The binder covers a patch of helix, strand and adjoining loop on a DUF4325 domain-containing protein from Bacteroidales. This surface mixes charged side chains with hydrophobic ones and exposed backbone.

Target sequence: MKQVVLNNILTAKSYPEAGTEFGMILQNAIEDKDTVQIDMLGVEAIPTMFMTTSLGYIMSKYGVDSLKKTMIFKNITKVQIERIGKYINDYAEVYNIK

The binder is a nanobody, numbered sequentially along its chain.

Starting sequence: QVQLQQSGGGLVQAGGSLRLSCAASGRTFSKLAMGWFRQAPGKEREFVGGISSSGDTTTYADSVRGRFTISRDDAKATVYLQMNSLKPEDTAVYYCATNEFGLNLLTSEQVTIWGQGTQVTVSS

In silico complex, binder last:
């Protein structure tokens, strides 16, 4: 299991660059048949640009199920669950991804 | 809204085995990631283990790894916790848990849907 403190990525660079970095972490985990523990401690906002260049990228390349089974969340809030969940569902619907 | 109904549990001697069941109502079980948590008297509710919606990913707390096994039966909309080699330290109320978005969660504060709880007591 790989481990990420998401706020460290989100605060270190621009949102598109942070998303690309997180997307690469998820991609490497998927290709290694591994998982990523995502610690949401300190995360206040999850910008759409960040999600598009990370979660959106992964869903387009590997599918929704591959994304969901790879991510394991720690310290995520109810609001964040809803935002991430809605983003995944909306992205999958818009691009007809299974 | 998904409702979770737990069954199983009870009193067992140390070294024994027990299987807990958690049945989900509703038509979305195959989209749910399921988790098990436990709460011992005077302690916070802690993660025990989880299974992804596909069943391909299972995760266990270090304290139970190798002794507990999570499985799912989508046809029965049920998740199971097989507990082997039970210890007195495993004595707790056990809760199944989920969220409507199918995310895998390790902490109890963010869980949106809980089962009613099942007492497990392990005697020495």
């Amino acid at each position: 299991m790989k481990q990420v403190v998401l706020n460290n990525i989100l605060t270190a660079k621009s949102y598109p660059e942070a998303g690309t970095e997180f997307g690469m972490i998820l991609q490497n985990a998927i290709e290694d048949k591994d998982t990523v523990q995502i610690d949401m401690l300190g995360v206040e906002a999850i910008p759409t640009m960040f999600m598009t260049t990370s979660l959106g990228y992964i869903m387009s390349k590997y599918g929704v199920d591959s994304l969901k089974k790879t991510m394991i969340f720690k310290n995520i809030t109810k609001v964040q669950i809803e935002r991430i969940g809605k983003y995944i569902n909306d992205y999958a619907e818009v691009y007809n991804i299974k | 809204q998904v409702q979770l109904q737990q069954s199983g549990g009870g009193l067992v001697q140390a070294g024994g085995s027990l299987r807990l069941s958690c049945a989900a109502s509703g038509r979305t079980f195959s989209k749910l990631a399921m988790g098990w948590f436990r709460q011992a008297p005077g302690k916070e509710r802690e993660f025990v283990g989880g299974i992804s919606s596909s069943g391909d990913t299972t995760t266990y707390a270090d304290s139970v790894r190798g002794r507990f096994t999570i499985s799912r039966d989508d046809a029965k909309a049920t998740v199971y916790l097989q507990m082997n080699s039970l210890k007195p330290e495993d004595t707790a109320v056990y809760y199944c848990a989920t969220n409507e978005f199918g995310l895998n969660l390790l902490t109890s504060e963010q869980v949106t849907i809980w089962g009613q709880g099942t007492q497990v007591t392990v005697s020495s």

At the start, the binder's CDR2 loop sits by target Lys69, while its CDR3 loop lies along the strand at Ile72 to Lys74 and against the helix carrying Ile81. All structures and binding effects here come from computation, not experiment. Each candidate makes its swaps in the running best and is compared with it.

Problem: What does D56R do to binding?

Solution: It is predicted to weaken binding greatly. Binder Asp56, in CDR2, forms a salt bridge with target Lys69. Arginine puts a positive charge beside that lysine, which probably turns attraction into repulsion, and no reliable pose emerges. The starting design stays.

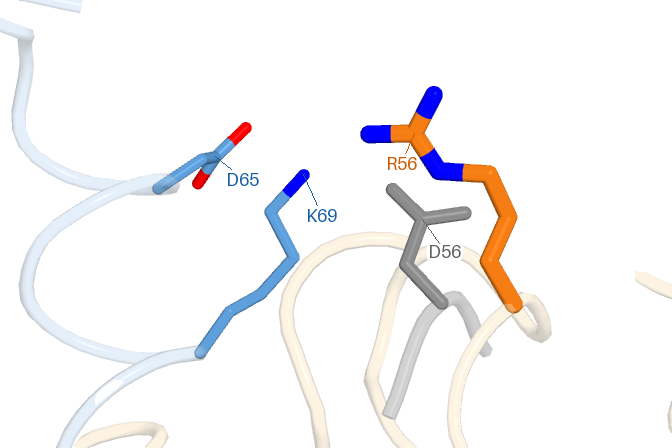
D56R near target Asp65 and Lys69, with the old side chain gray, the new one orange and target residues blue. Throughout, dashed lines are the polar contacts of just the one model drawn; the text follows the consensus of the predictions, so the two can differ.

Problem: Would G102W + Q110N make the binder better?

Solution: Probably not; it looks far worse, with no dependable pose. In CDR3, Gly102 grazes target Lys68, while Gln110 hydrogen-bonds to the backbone of target Ile76 and rests against Ile76, Thr77 and Ile81. Tryptophan may crowd the loop and asparagine may fall short, but their effects cannot be separated.

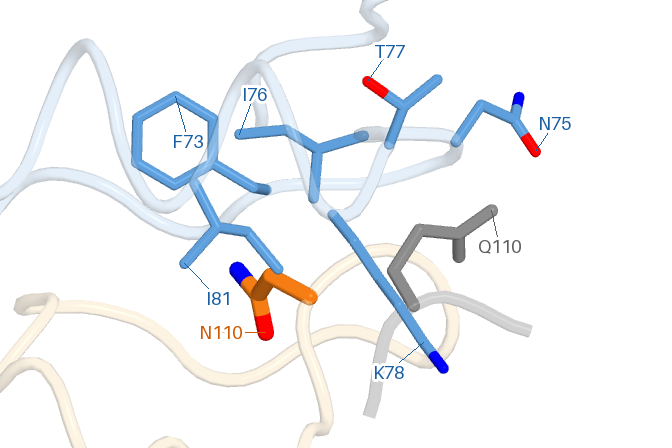
Q110N, overlaid on the earlier pose, near target Ile76, Thr77 and Ile81.

Problem: What is the expected outcome of L106Q relative to the running best?

Solution: Binding is likely improved. Leu106 in CDR3 lies against target Gln37, Ile72, Phe73 and Lys74, with a backbone hydrogen bond to Phe73. Glutamine only brushes Gln37, Ile72 and Phe73, and binder Leu103 and Asn104 also lose contacts with the strand. These losses do not explain the gain, but L106Q is carried forward.

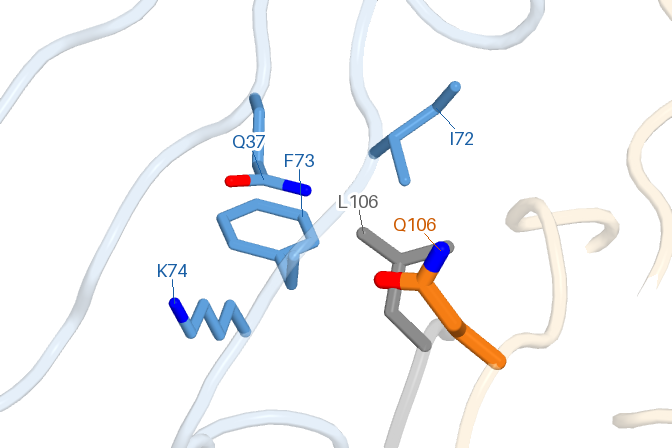
L106Q beside target Gln37, Ile72, Phe73 and Lys74.

Problem: Does G102W + N104W weaken or strengthen the association with the target?

Solution: It weakens the predicted association sharply, leaving the pose uncertain. Binder Asn104 hydrogen-bonds to the backbone of target Lys68, Lys69 and Met71, and Gly102 sits close by. Two bulky rings probably cannot fit where the loop runs so near the target, though either could be responsible.

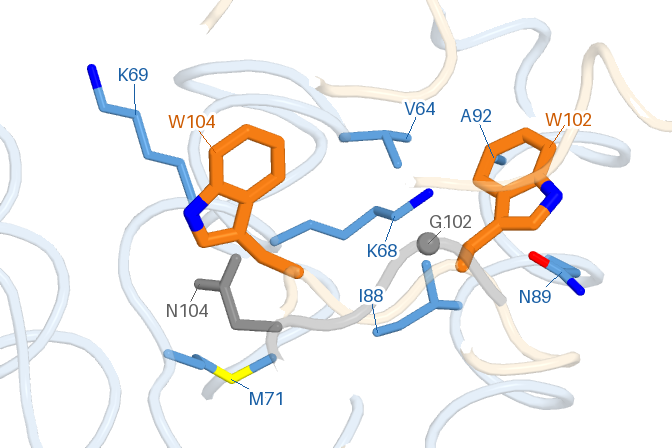
G102W + N104W near target Lys68, Lys69 and Met71.

Problem: In the model, does G102D + Q110F tighten or loosen the complex?

Solution: It loosens the modelled complex considerably. Binder Asp102 merely skims target Lys68, as glycine did, and forms no salt bridge. Phe110 extends the glutamine's contact with target Ile76 to Thr77, Lys78 and Ile81, and binder Asn104 regains target Ile72. The added packing does not account for the decline; losing glycine may outweigh it.

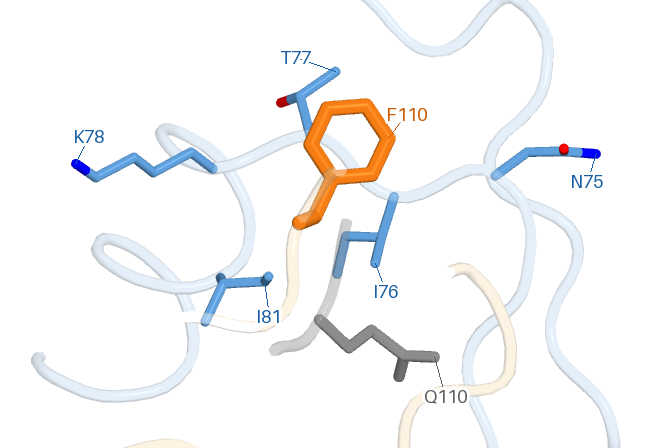
Q110F near target Ile76, Thr77, Lys78 and Ile81, with the old binder overlaid on the new pose.

Problem: What does D56G + Q106E do to binding?

Solution: It weakens predicted binding. Binder Gly56 gives up the salt bridge to target Lys69 and finds no lasting contact. Glu106 stays lightly against target Ile72 and Phe73 but leaves Gln37. The missing bridge is a plausible cause, although the new charge at 106 may contribute.

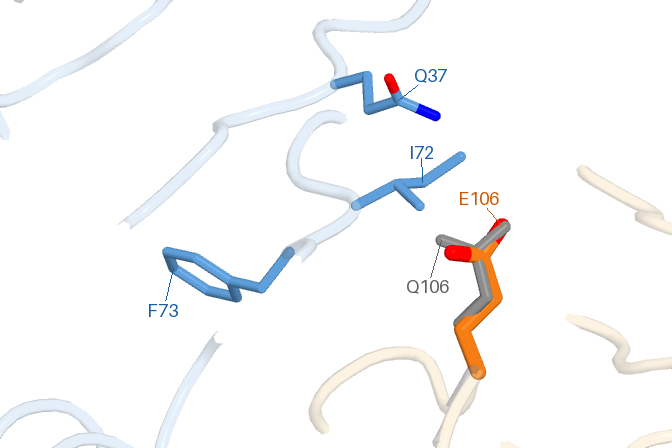
Q106E beside target Gln37, Ile72 and Phe73.

Problem: Would F101L make the binder better?

Solution: Probably not; it looks much worse. Phe101 in CDR3 rests on target Glu82 and Gly85, and its backbone hydrogen-bonds to target Lys68. With leucine, the binder cannot be placed reliably. A helical glycine leaves a flat patch, which a ring probably covers better than a branched chain.

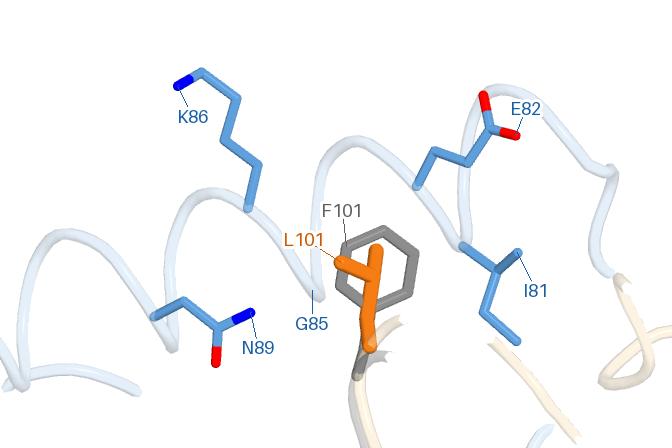
F101L near target Ile81, Glu82 and Gly85.

Problem: How is G102S expected to compare with the running best?

Solution: Binding is likely to be severely impaired. Binder Gly102 has only a glancing contact with target Lys68, yet even serine leaves no convincing pose. The loop may need a backbone shape that glycine adopts most easily, or there may be no room for a side chain.

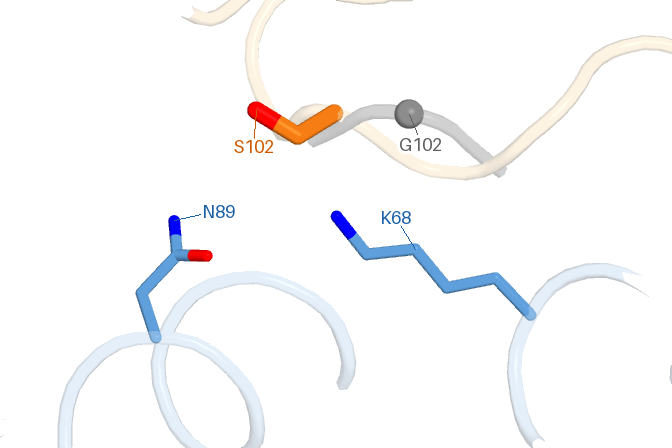
G102S near target Lys68 and Asn89.

Problem: Does F101S + N104G weaken or strengthen the association?

Solution: The computed association is far weaker, and the pose is unresolved. The binder loses both the ring covering target Glu82 and Gly85 and the amide that bonds to the backbone of Lys68, Lys69 and Met71. Either loss could unseat CDR3.

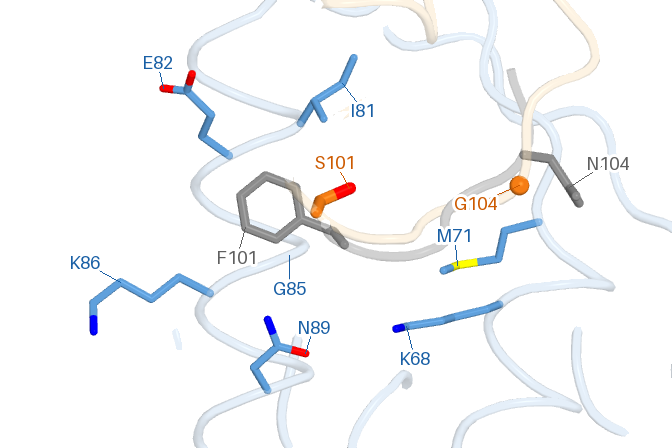
F101S + N104G near target Lys68, Met71, Glu82 and Gly85.

Problem: Does N104S tighten or loosen the modelled complex?

Solution: It loosens it. Binder Asn104's hydrogen bonds to the target backbone give way to faint contacts with Lys68, Lys69, Met71 and Ile72, and binder Gln110 slips off target Ile76. Serine is polar too, but apparently too short to do the amide's job.

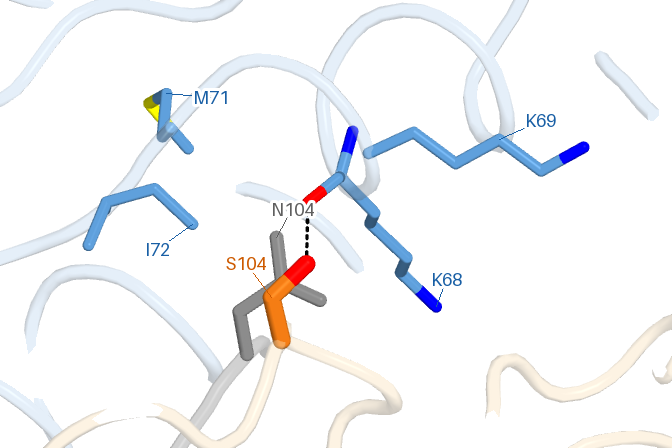
N104S beside target Lys68, Lys69, Met71 and Ile72.

Problem: What does Q110I do to binding?

Solution: It strengthens predicted binding. Binder Gln110 rests on target Ile76 alone, whereas isoleucine nestles among Phe73, Ile76 and Ile81, a hydrophobic cluster that probably prefers a nonpolar partner.

The pose also shifts. Binder Thr57 now leans on target Lys69 and binder Phe101 reaches target Lys86, while Phe101 and Asn104 lose their hydrogen bonds to target Lys68. Binder Asp56 leaves its salt bridge and ends up near the like charge of target Asp65. Q110I joins the running best.

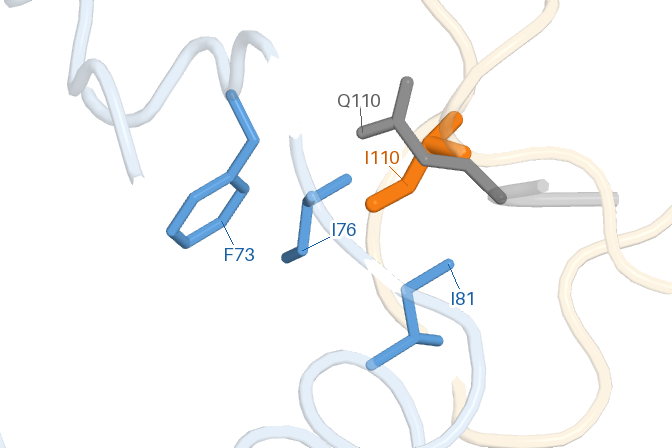
Q110I beside target Phe73, Ile76 and Ile81.

Problem: Would D56N + F101Y make the binder better?

Solution: Probably, yes. Neutral Asn56 hydrogen-bonds to target Asp65, where aspartate faced a like charge. Binder Tyr101 keeps the phenylalanine's contacts, lying on target Ile81, Glu82, Gly85 and Lys86 with a backbone hydrogen bond to Asn89. Relief of repulsion is a reasonable explanation, but neither swap is tested alone. Both are kept.

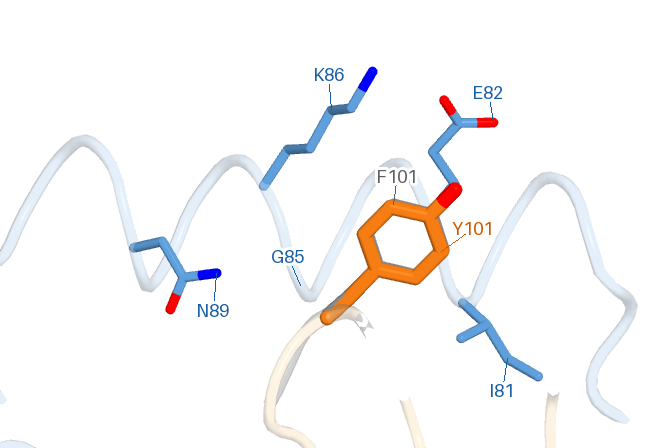
F101Y against target Ile81, Glu82, Gly85, Lys86 and Asn89.

Problem: What is the expected outcome of S52D relative to the running best?

Solution: Binding is likely impaired. Ser52 in CDR2 lightly touches target Asp65. Aspartate brings a negative charge close to that carboxylate, and the two presumably repel.

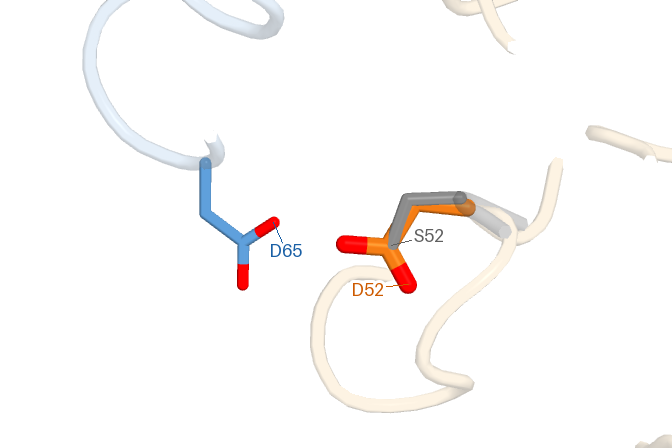
S52D beside target Asp65.

Problem: Does N99H weaken or strengthen the association?

Solution: It is predicted to weaken it greatly, with no trustworthy pose. Asn99 in CDR3 only grazes target Ile81, so direct contact explains little. The larger histidine may disturb the shape of the loop.

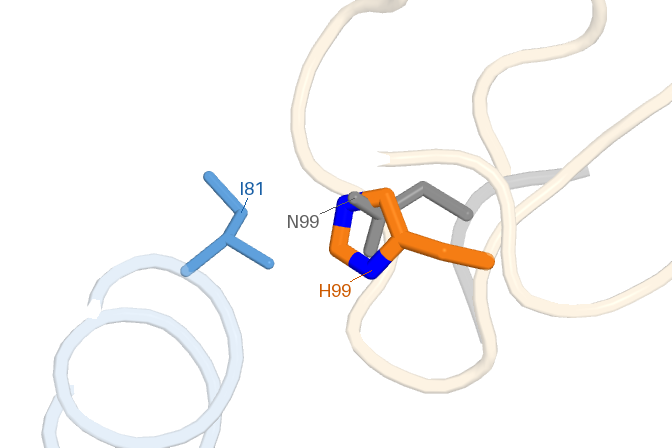
N99H near target Ile81.

Problem: In the model, does E109Q + I110M tighten or loosen the complex?

Solution: Neither; the modelled complex is about as favorable as before. Binder Gln109 keeps the glutamate's hydrogen bond to the backbone of target Asn75 but loses contact with Lys74. Met110 holds target Phe73 and Ile81 while releasing Ile76. Both seem to preserve the essential chemistry, though their effects could offset each other. The running best is unchanged.

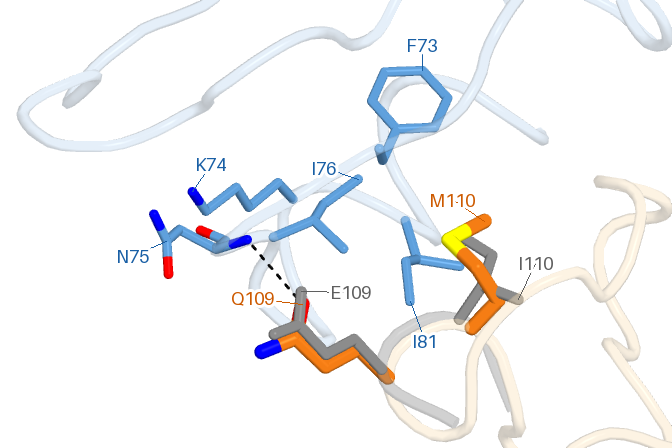
E109Q + I110M near target Phe73, Lys74, Asn75, Ile76 and Ile81.

Problem: What does T112Y do to binding?

Solution: Predicted binding falls steeply, and the model settles on no clear pose. Thr112 in CDR3 sits at the fringe of target Ile81. That slight contact says little about the cause, but a large ring may crowd the target or the binder's own loop.

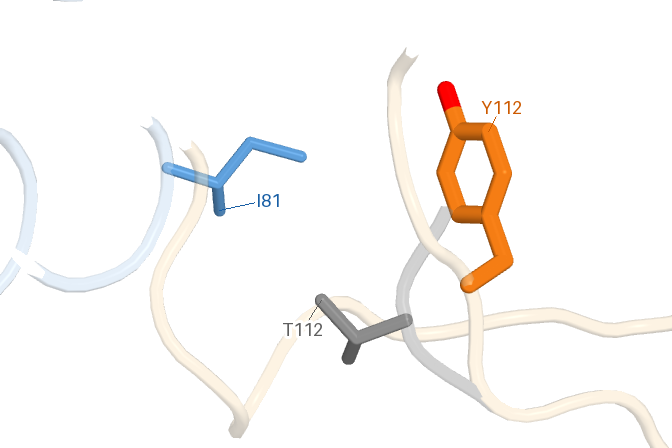
T112Y, overlaid on the earlier pose, near target Ile81.

Problem: Would G102L make the binder better?

Solution: Probably not; it looks far worse. In the current pose, the backbone of binder Gly102 hydrogen-bonds to target Lys68. Leucine leaves the placement in doubt. Every candidate replacing this glycine has fared badly, whatever the chemistry, which suggests a constraint of space or backbone shape.

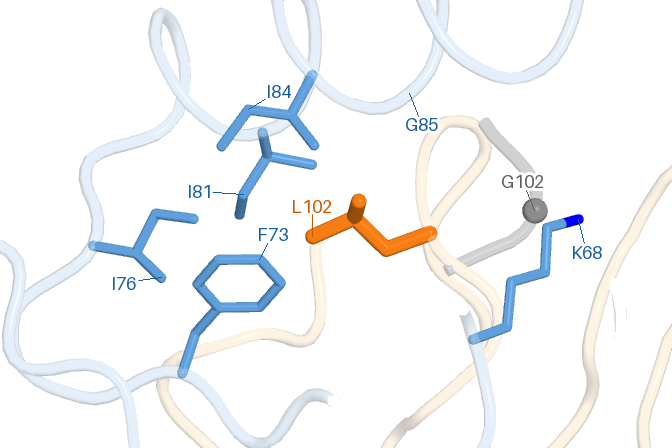
G102L, overlaid on the earlier pose, near target Lys68, Phe73, Ile81 and Ile84.

Problem: How is S53G expected to compare with the running best?

Solution: Binding is likely impaired. Ser53 in CDR2 brushes target Lys68, while glycine makes no stable contact, and binder Leu103 also loses target Ile81. Added flexibility in CDR2 may unsettle the neighboring CDR3.

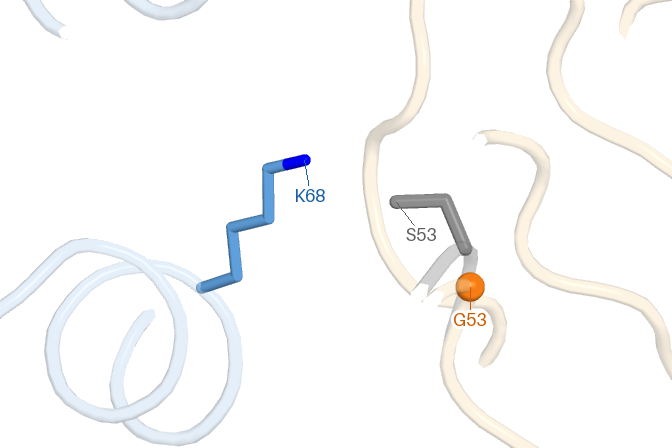
S53G near target Lys68.

Problem: Does I110V weaken or strengthen the association?

Solution: It weakens the computed association. Valine, one carbon shorter, keeps target Phe73 but no longer reaches Ile76 or Ile81. Binder Tyr101 also loses target Ile81, and binder Leu103 loses target Ile84. The cluster seems to need reach as well as hydrophobic character, so Ile110 stays.

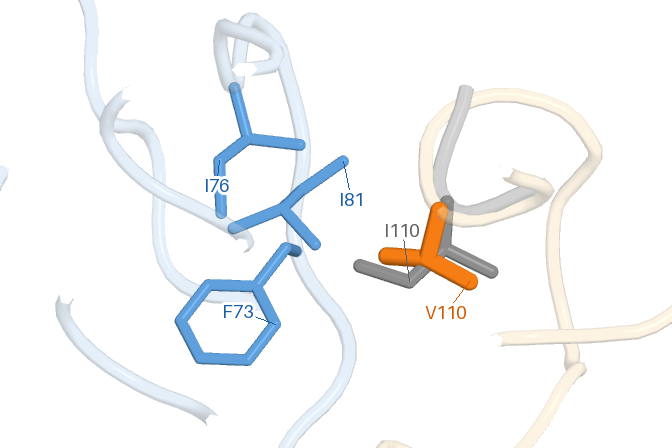
I110V beside target Phe73, Ile76 and Ile81.

The best design overall carries D56N + F101Y + L106Q + Q110I. It is predicted to bind far better than the start, and its interface is modelled with confidence.

Final sequence: QVQLQQSGGGLVQAGGSLRLSCAASGRTFSKLAMGWFRQAPGKEREFVGGISSSGNTTTYADSVRGRFTISRDDAKATVYLQMNSLKPEDTAVYYCATNEYGLNLQTSEIVTIWGQGTQVTVSS

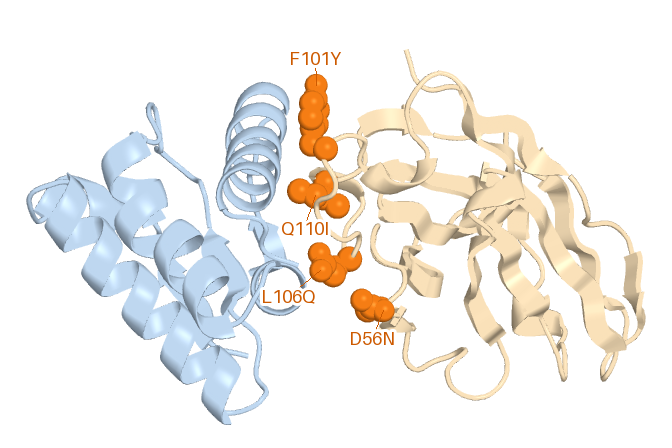
The final complex, with the target pale blue, the binder pale orange and side chains that differ from the start as orange spheres.

The predictions favor a binder whose CDR3 covers the target's hydrophobic patch. Position 110 does best with a nonpolar side chain long enough to span target Phe73, Ile76 and Ile81; isoleucine suits it, and methionine appears tolerable. An aromatic ring at binder 101 lies over the helix at target Gly85, with binder Leu103 alongside on target Ile81, Ile84 and Gly85.

Around that core, the predictions favor glycine at binder 102 and asparagine at 104, both against target Lys68. Glutamine is preferred to leucine at 106, for reasons the contacts leave open, and a polar side chain at 109 bonds to the backbone of target Asn75. In the final pose, CDR2 meets target Asp65 through neutral hydrogen-bond donors, binder Ser54 and Asn56.

The models disfavor negative charge near target Asp65, arginine facing target Lys69, any side chain tried at binder 102, larger rings at 99 or 112, and smaller residues at 53, 101, 104 or, compared with isoleucine, 110.